The surface covered by this binder lay across several strands of Ureaplasma dihydrofolate reductase and reached into the neighbouring loops. It offered exposed aliphatic side chains and tyrosine rings, with charged and polar residues around them. The binder was a 65-residue minibinder that met this surface with two helices and the loop between them.

The target sequence: MLKLIWCQTLNGGISKNNKLPWYIKEELDHFYKTTKNHKIIMGKNTFDSLDQKPLNNRTNIIFSSIMQTPEDESYFVTNDFQQVLNDAKKEDIFIIGGKELFDIFLAYADVLIVSVLKDYYDCDLYMKVDYNNFNLDKQDVYDNFIVNYYSNKKEK

The starting binder: MKLSSESKKQFDKLLVQIVQEINFKYPDLITDERYQQLVKRARKQGNLEGLREQAERIAERLARQ

This is the structural model for those sequences.
């Protein structure tokens, strides 16, 4: 399944200057636990925000037309959108950001996993998602955020 | 004043749902300070009554700018 996962403010904010304006350990733990042992796909700007350090215990894939897979294969690079969709039919693949990648893949998402912070932070990028095409299957409530799990209403 | 743990969870779920509906219907409210203060007050008071109607009034004012 193709899965999109992100954390947003109450009003949908996801970053300020390509960085998270918050640090919430429980949300980072949720993200790790959810994506562990899976393929994760991110844009170059998101990878740069991690200081180009692959995330542990996951297969790191950078969606870019200008980067190359390193010889040590510590991460992989692709620009093949259709191959991502085909691979997602065979295994769970997580799109982890940024906004451009979410906007590209949203129309094809099987699952959305959205952490909503219970407060506002200063942001310059926002997610604007039409949830009418999704069912809210589950909510996990934490002290500082809620995790909403959505599945696509599409027949297939 | 403290709500029970279950009542607090129910309130937070409903708050997020309502705010998400409003943000989708009225995208110009997303960064509006008056709307953000309205939501913060509702959260502090533990009261969501009239939130949609008040948000609609703010959105109508923004549309006339």

Every structure here was modelled, and every verdict on binding was a prediction drawn from those models, with nothing measured.

At the start, the binder's first helix laid Val16 against target Val116 and Ile146, and Val19 against target Leu10, while its Asp12 formed a salt bridge with target Lys118. The binder's loop rested on target Asn11 and Tyr126, and its second helix gathered around target Tyr120. Each new design was made from the running best and compared with it, and every edit was in the binder.

The takeaway for Ile30→Val was that predicted binding improved. In the binder's loop, isoleucine had touched target Asn11, Tyr126 and Lys128, with a backbone hydrogen bond to Asn11. Valine, one carbon smaller, kept everything except the Lys128 contact. A compact branched side chain may have sat more comfortably here, though the contacts alone did not explain the gain. The edit was carried forward into the running best.

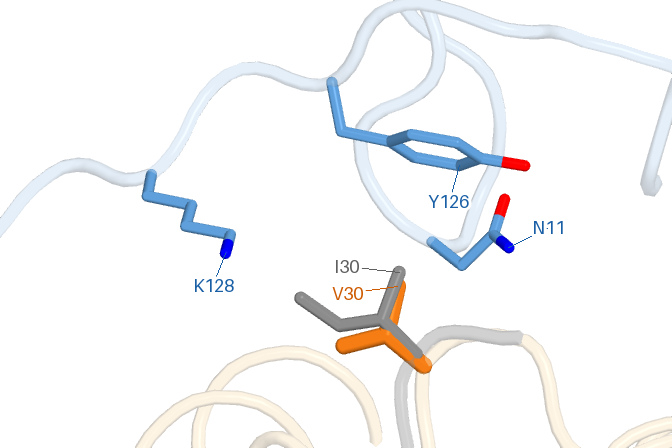
Ile30→Val beside target Asn11, Tyr126 and Lys128, with the old side chain gray, the new one orange and the target's residues blue. Throughout, dashed lines are the polar contacts of just the one model drawn; some don't hold up in repeat predictions, and the text doesn't count them.

In summary, Val39→Ala was a predicted setback. This second-helix position still touched target Tyr120, but a lone methyl group probably covered the ring less well than valine had. The binder's Arg43 also lost a salt bridge that it made with target Asp119 in the running best. Valine stayed.

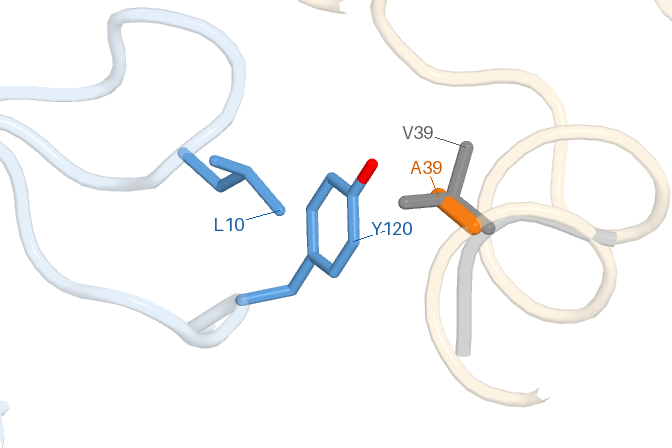
Val39→Ala, with target Leu10 and Tyr120.

As far as predicted binding went, Val39→Leu was severely detrimental. Valine had rested on target Tyr120, whereas with leucine the binder could no longer be placed reliably. Taken with the alanine result, this suggested a space fitted to valine, with little tolerance for either a smaller or a longer side chain.

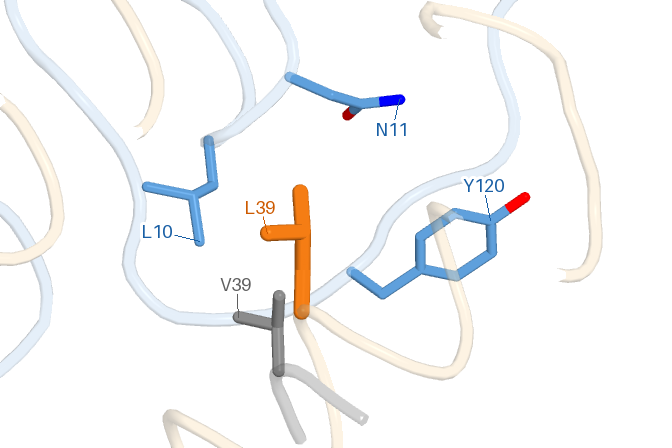
Val39→Leu, with target Leu10, Asn11 and Tyr120.

Lys9→Glu/Asn23→Ala/Thr31→Asp in the binder greatly weakened modelled binding. On the first helix, Lys9 had lain against target Val141 and Asn23 had grazed target Leu10 and Asn11, while Thr31 in the loop had met target Tyr126. No dependable arrangement emerged for the new complex. Acids may have suited those largely nonpolar contacts poorly, but no single edit could be blamed.

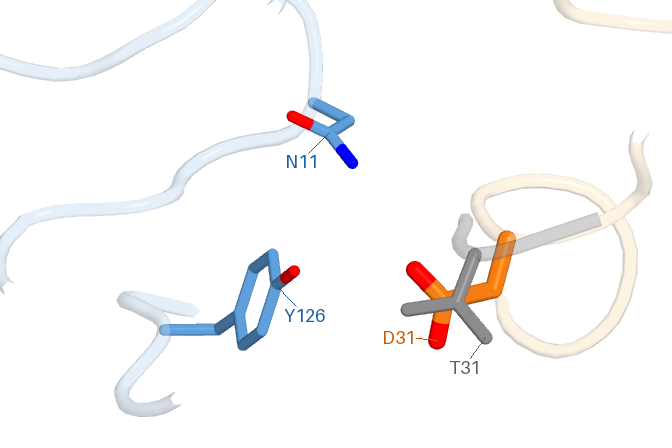
Thr31→Asp, with target Asn11 and Tyr126.

Asp12→Glu/Val30→Glu/Lys40→Arg was expected to weaken binding sharply. The original residues had supplied the salt bridge to target Lys118, the loop's hold on target Asn11 and Tyr126, and a contact with target Tyr120. Their replacements left the binder's position uncertain. Putting a charge in place of the loop's small hydrophobic residue was one plausible cost.

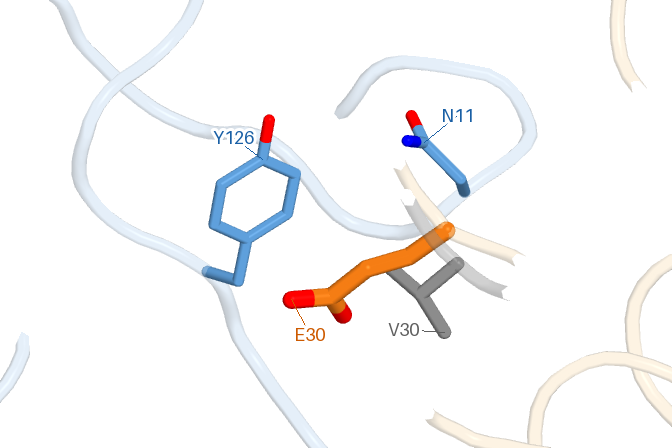
Val30→Glu, with target Asn11 and Tyr126.

For Lys9→Val/Lys13→Gln/Arg43→Asp, the takeaway was that computed binding deteriorated badly. On the first helix, Val9 still met target Val141, and Gln13 still met target Gln139 and Val141. On the second, Arg43 had leaned on target Lys118, hydrogen-bonded to its backbone and paired with target Asp119. Aspartate traded all of this for a salt bridge with Lys118, and the binder's Lys8 came close to that same positive charge. Both changes may have hurt, although the edits were not tested separately.

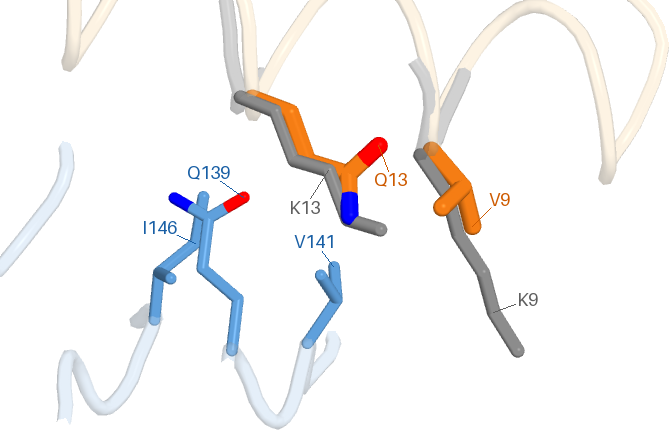
Lys13→Gln and Lys9→Val, with target Gln139, Val141 and Ile146.

Lys9→Met/Val30→Leu/Lys40→His amounted to a large predicted setback. These positions had touched target Val141, the Asn11 and Tyr126 pair, and Tyr120, respectively, but the new model was too uncertain to read contacts from. Leucine branches farther from the backbone than valine or isoleucine and might have fitted the loop poorly, though its companions could equally have been responsible.

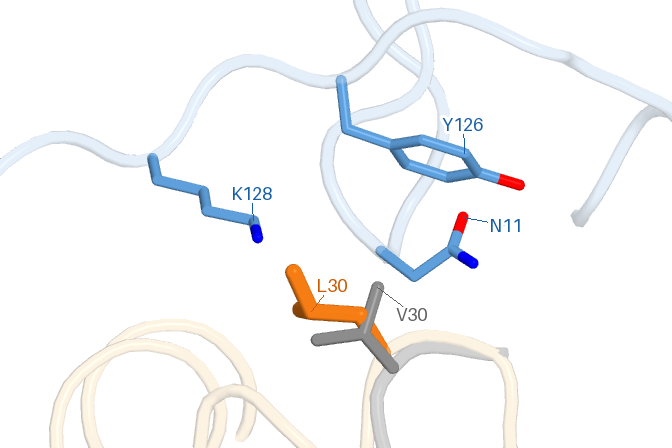
Val30→Leu, with target Asn11, Tyr126 and Lys128.

Where predicted binding was concerned, Lys40→Val was neutral. Valine lay against target Tyr120 as lysine had, which suggested that this second-helix position offered the ring some hydrocarbon and had little need of a positive charge. With no clear gain, the running best kept Lys40.

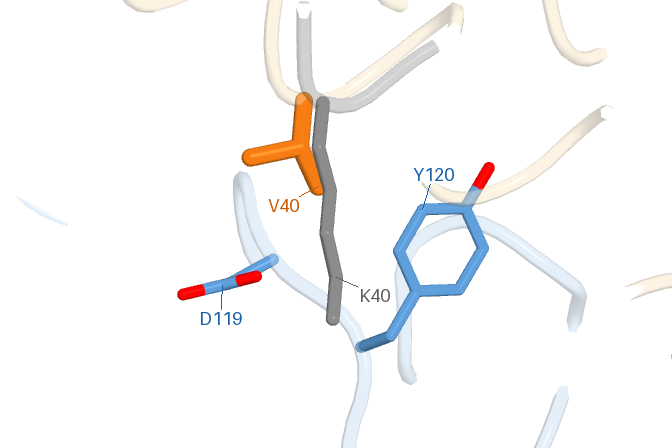
Lys40→Val, with target Asp119 and Tyr120.

Putting Phe24→Gln/Arg34→Glu/Gln36→Arg into the binder weakened its computed binding. Near the end of the first helix, Gln24 replaced phenylalanine's contact with target Asp130 by a hydrogen bond. On the second helix, position 34 had no settled partner before or after, and Arg36 remained on target Tyr120. The binder's Arg43 gained packing against target Asp119, while its Val30 lost packing against target Asn11. These mixed changes gave no clear reason for the decline.

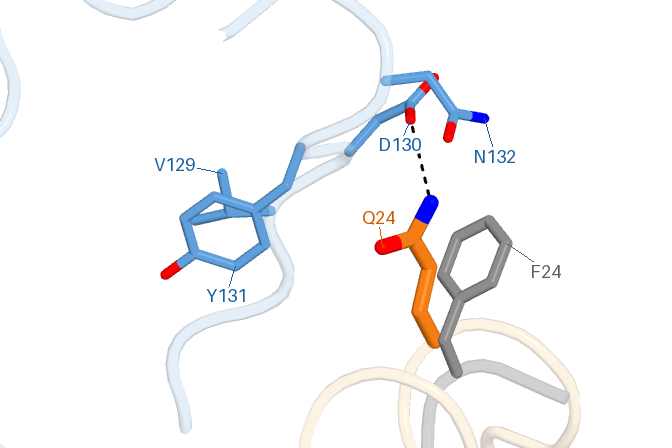
Phe24→Gln, with target Val129, Asp130, Tyr131 and Asn132.

Lys9→Leu/Asn23→Ile/Phe24→Ala was expected to leave binding much weaker. These first-helix residues had met target Val141, brushed target Leu10 and Asn11, and covered target Asp130, respectively. Afterwards the model could not settle on where the binder belonged. Removing a large ring while adding a branched neighbour may have reshaped the helix face too much.

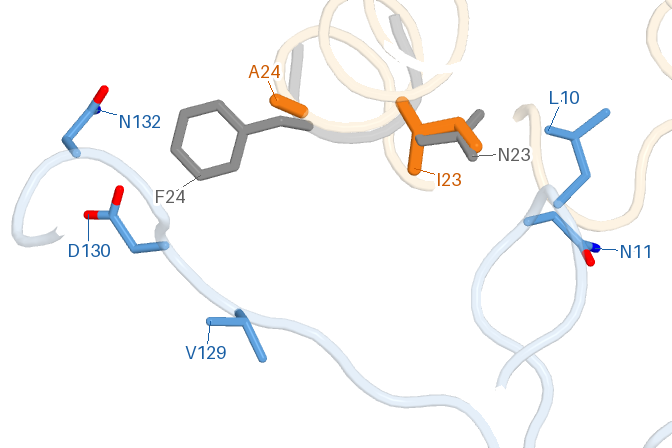
Phe24→Ala and Asn23→Ile, laid onto the earlier design's pose, with target Leu10, Asn11, Val129, Asp130 and Asn132.

The message from Val16→Leu/Phe24→Ile/Val39→Leu was that predicted binding deteriorated steeply. The old side chains had covered target Val116, Ile146, Asp130 and Tyr120, and the new ones yielded no trustworthy complex. Val39→Leu had done similar damage alone, so this design said little about the other two edits.

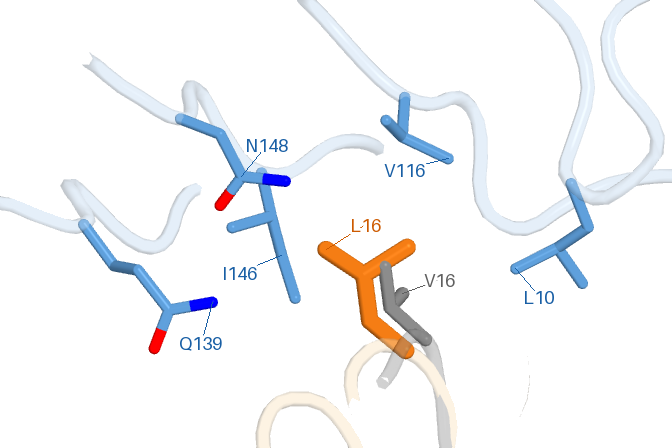
Val16→Leu, with target Leu10, Val116, Gln139, Ile146 and Asn148.

In short, Val19→Leu was a major setback in the prediction. Leucine still touched target Leu10 from the first helix, and new contacts appeared elsewhere: binder Gln17 met target Leu136, binder Asn23 hydrogen-bonded to the backbone of target Leu10, and binder Pro27 met target Lys128. Such scattered changes suggested that the longer side chain had pushed the binder into a different, poorer fit. Added contacts did not guarantee a better interface.

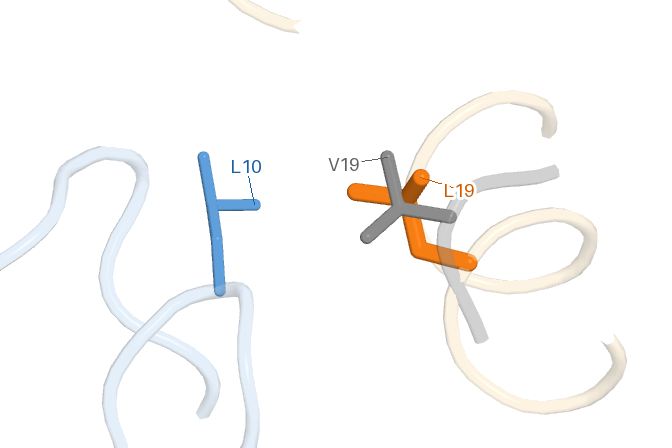
Val19→Leu, with target Leu10.

As for modelled binding, Val16→Thr/Phe24→Lys/Thr31→Met was strongly detrimental. The residues replaced had rested on target Val116 and Ile146, Asp130, and Tyr126, and the variant had no reliable placement. Threonine resembles valine in shape but would bring a hydroxyl onto a hydrophobic patch, a possible penalty that could not be separated from the other edits.

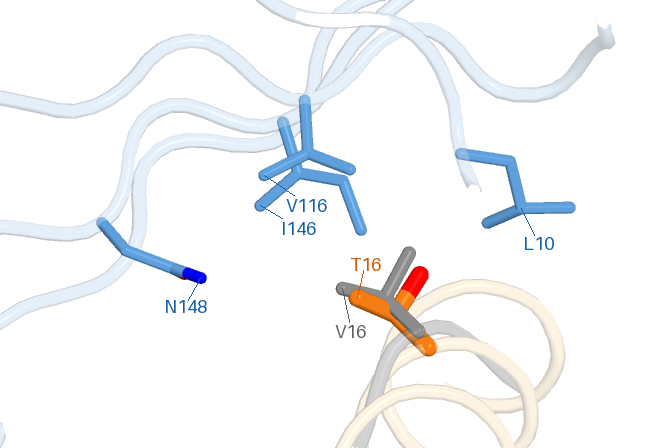
Val16→Thr, laid onto the earlier design's pose, with target Leu10, Val116, Ile146 and Asn148.

Thr31→Ile/Lys40→Ile/Arg43→Glu in the binder weakened predicted binding by a wide margin. The isoleucines kept their respective contacts with target Tyr126 and Tyr120. Glu43, however, only skimmed target Lys118, without arginine's backbone hydrogen bond or its salt bridge to target Asp119. Binder Gln36 and Val39 came off target Tyr120, and binder Lys8 again approached the like charge of target Lys118. Although binder Asp12 and Leu15 picked up target Ile146 and Leu10, the second helix seemed to have loosened, perhaps because an acid was unwelcome near target Asp119.

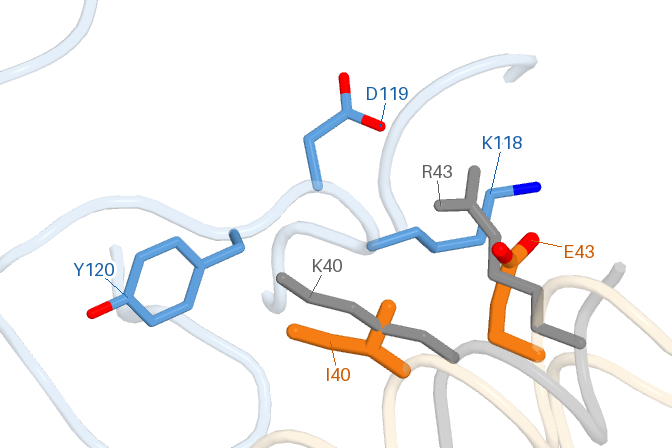
Arg43→Glu and Lys40→Ile, with target Lys118, Asp119 and Tyr120.

Lys9→Glu/Phe24→Gln/Thr31→Asp was expected to weaken binding. Glu9 stayed on target Val141, and Gln24 hydrogen-bonded to target Asp130 and Asn132. In the loop, Asp31 only brushed target Asn11 and the Tyr126 ring on which threonine had rested, and binder Val30 lost both its backbone hydrogen bond to Asn11 and its contact with that ring. The loop's slackened hold probably outweighed the gains, which included binder Asn23 bonding to the backbone of target Leu10 and binder Arg43 leaning on target Asp119.

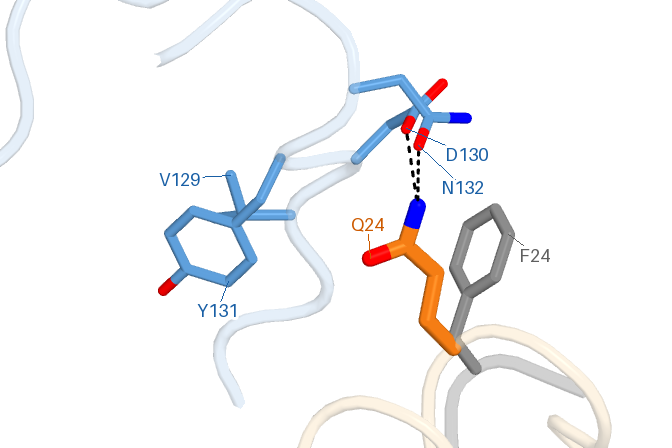
Phe24→Gln, beside target Val129, Asp130, Tyr131 and Asn132.

The takeaway for Lys13→Arg/Phe24→Gln/Tyr35→Phe was that computed binding improved. Arg13 kept lysine's contacts with target Gln139 and Val141, and Phe35 on the second helix, like the tyrosine before it, hardly reached target Tyr120. Gln24 hydrogen-bonded to target Asp130, plausibly a better match for a carboxylate than a phenyl ring. Binder Val30 lost its packing against target Asn11 but kept the backbone bond. Gln24 had also appeared in designs that fared worse, so the credit belonged to the combination. All three edits joined Val30 in the running best.

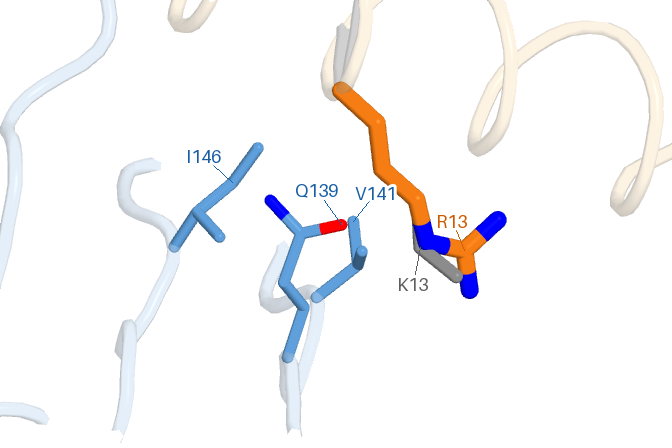
Lys13→Arg, with target Gln139, Val141 and Ile146.

On balance, Leu15→Phe was a neutral change in the prediction. Leucine had made no consistent contact from the first helix, whereas phenylalanine reached target Leu10. Meanwhile binder Gln20 lost its contact with target Tyr131 and its hydrogen bond to target Tyr150. Gain and loss may have cancelled, and the edit was not kept.

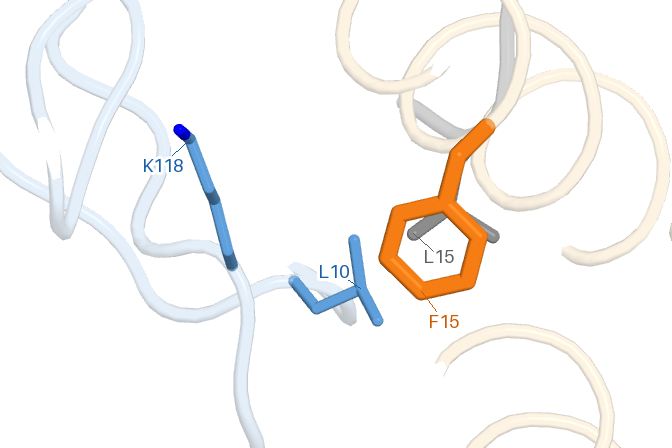
Leu15→Phe, with target Leu10 and Lys118.

As far as computed binding went, Val16→Met was detrimental. Methionine retained target Val116 and Ile146 and extended to target Leu10. Farther along the helix, however, binder Gln20 let go of target Tyr131 and Tyr150, and binder Gln24 lost its hydrogen bond to target Asp130. The extra length may have propped that stretch of helix away from the surface.

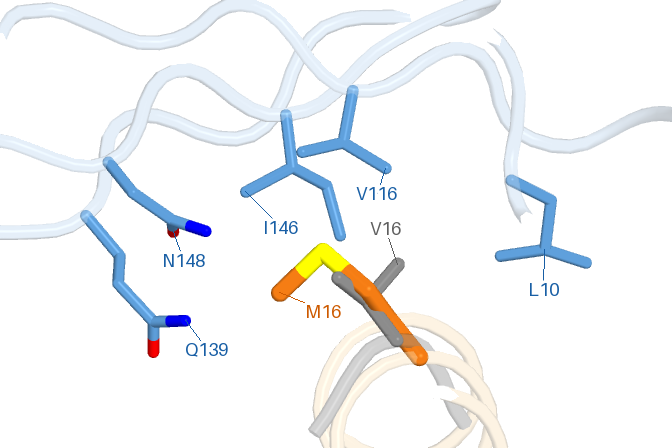
Val16→Met, with target Leu10, Val116, Gln139, Ile146 and Asn148.

Leu15→Phe/Pro27→Glu/Lys40→Arg in the binder left predicted binding about as it was. Positions 15 and 27 had lacked regular partners; now Phe15 touched target Leu10 and Lys118, and Glu27 in the loop formed a salt bridge with target Lys128. Arg40 stayed on target Tyr120, adding a hydrogen bond to its backbone and a salt bridge to target Asp119, and binder Val30 regained its packing against target Asn11. In exchange, binder Gln20 lost target Tyr131 and Tyr150, binder Gln24 lost its bond to target Asp130, and binder Arg43 drew near the positive charge of target Lys118. These costs apparently offset the gains, and the running best stood.

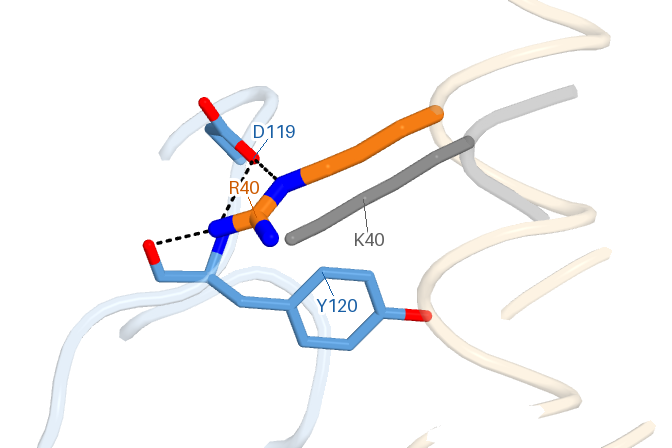
Lys40→Arg, with target Asp119 and Tyr120.

The best design overall therefore carried Lys13→Arg/Phe24→Gln/Ile30→Val/Tyr35→Phe. It was predicted to bind far better than the starting binder, and its interface was modelled with confidence.

Its sequence: MKLSSESKKQFDRLLVQIVQEINQKYPDLVTDERFQQLVKRARKQGNLEGLREQAERIAERLARQ

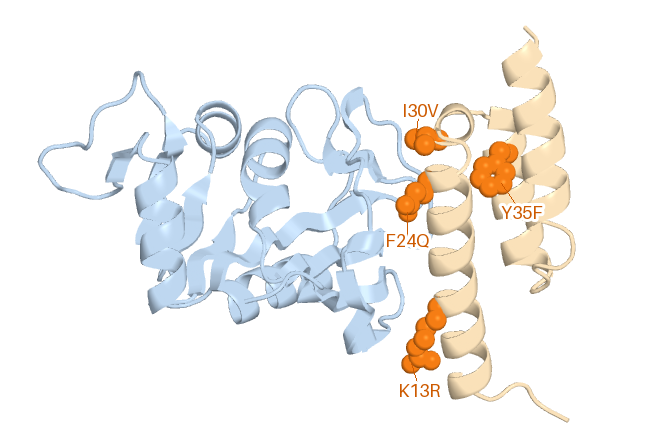
The whole final complex, with the target pale blue, the binder pale orange and the side chains that differ from the start as orange spheres.

So what did this target want from a binder? The predictions favored small, branched hydrophobic side chains at the heart of the interface: binder Val16 on target Val116 and Ile146, Val19 on target Leu10, and Val39 on target Tyr120. In the binder's loop, they favored Val30 and Thr31 against target Tyr126, with the backbone hydrogen bond to target Asn11 intact.

Around that core, the favored binder placed polar side chains: Asp12 paired with target Lys118, Arg13 lay across target Gln139 and Val141, Gln20 and Gln24 hydrogen-bonded to target Tyr150 and Asp130, and Arg43 reached the backbone of target Lys118. Binder position 40 was more forgiving, accepting valine as readily as lysine.

The predictions argued against longer side chains at binder positions 16, 19 and 39, and against trimming 39 to alanine. Acids at 30, 31 and 43 also looked best avoided, though that evidence came only from combined edits. Above all, the predictions favored preserving the close fit of the valines over adding contacts that disturbed those already in place.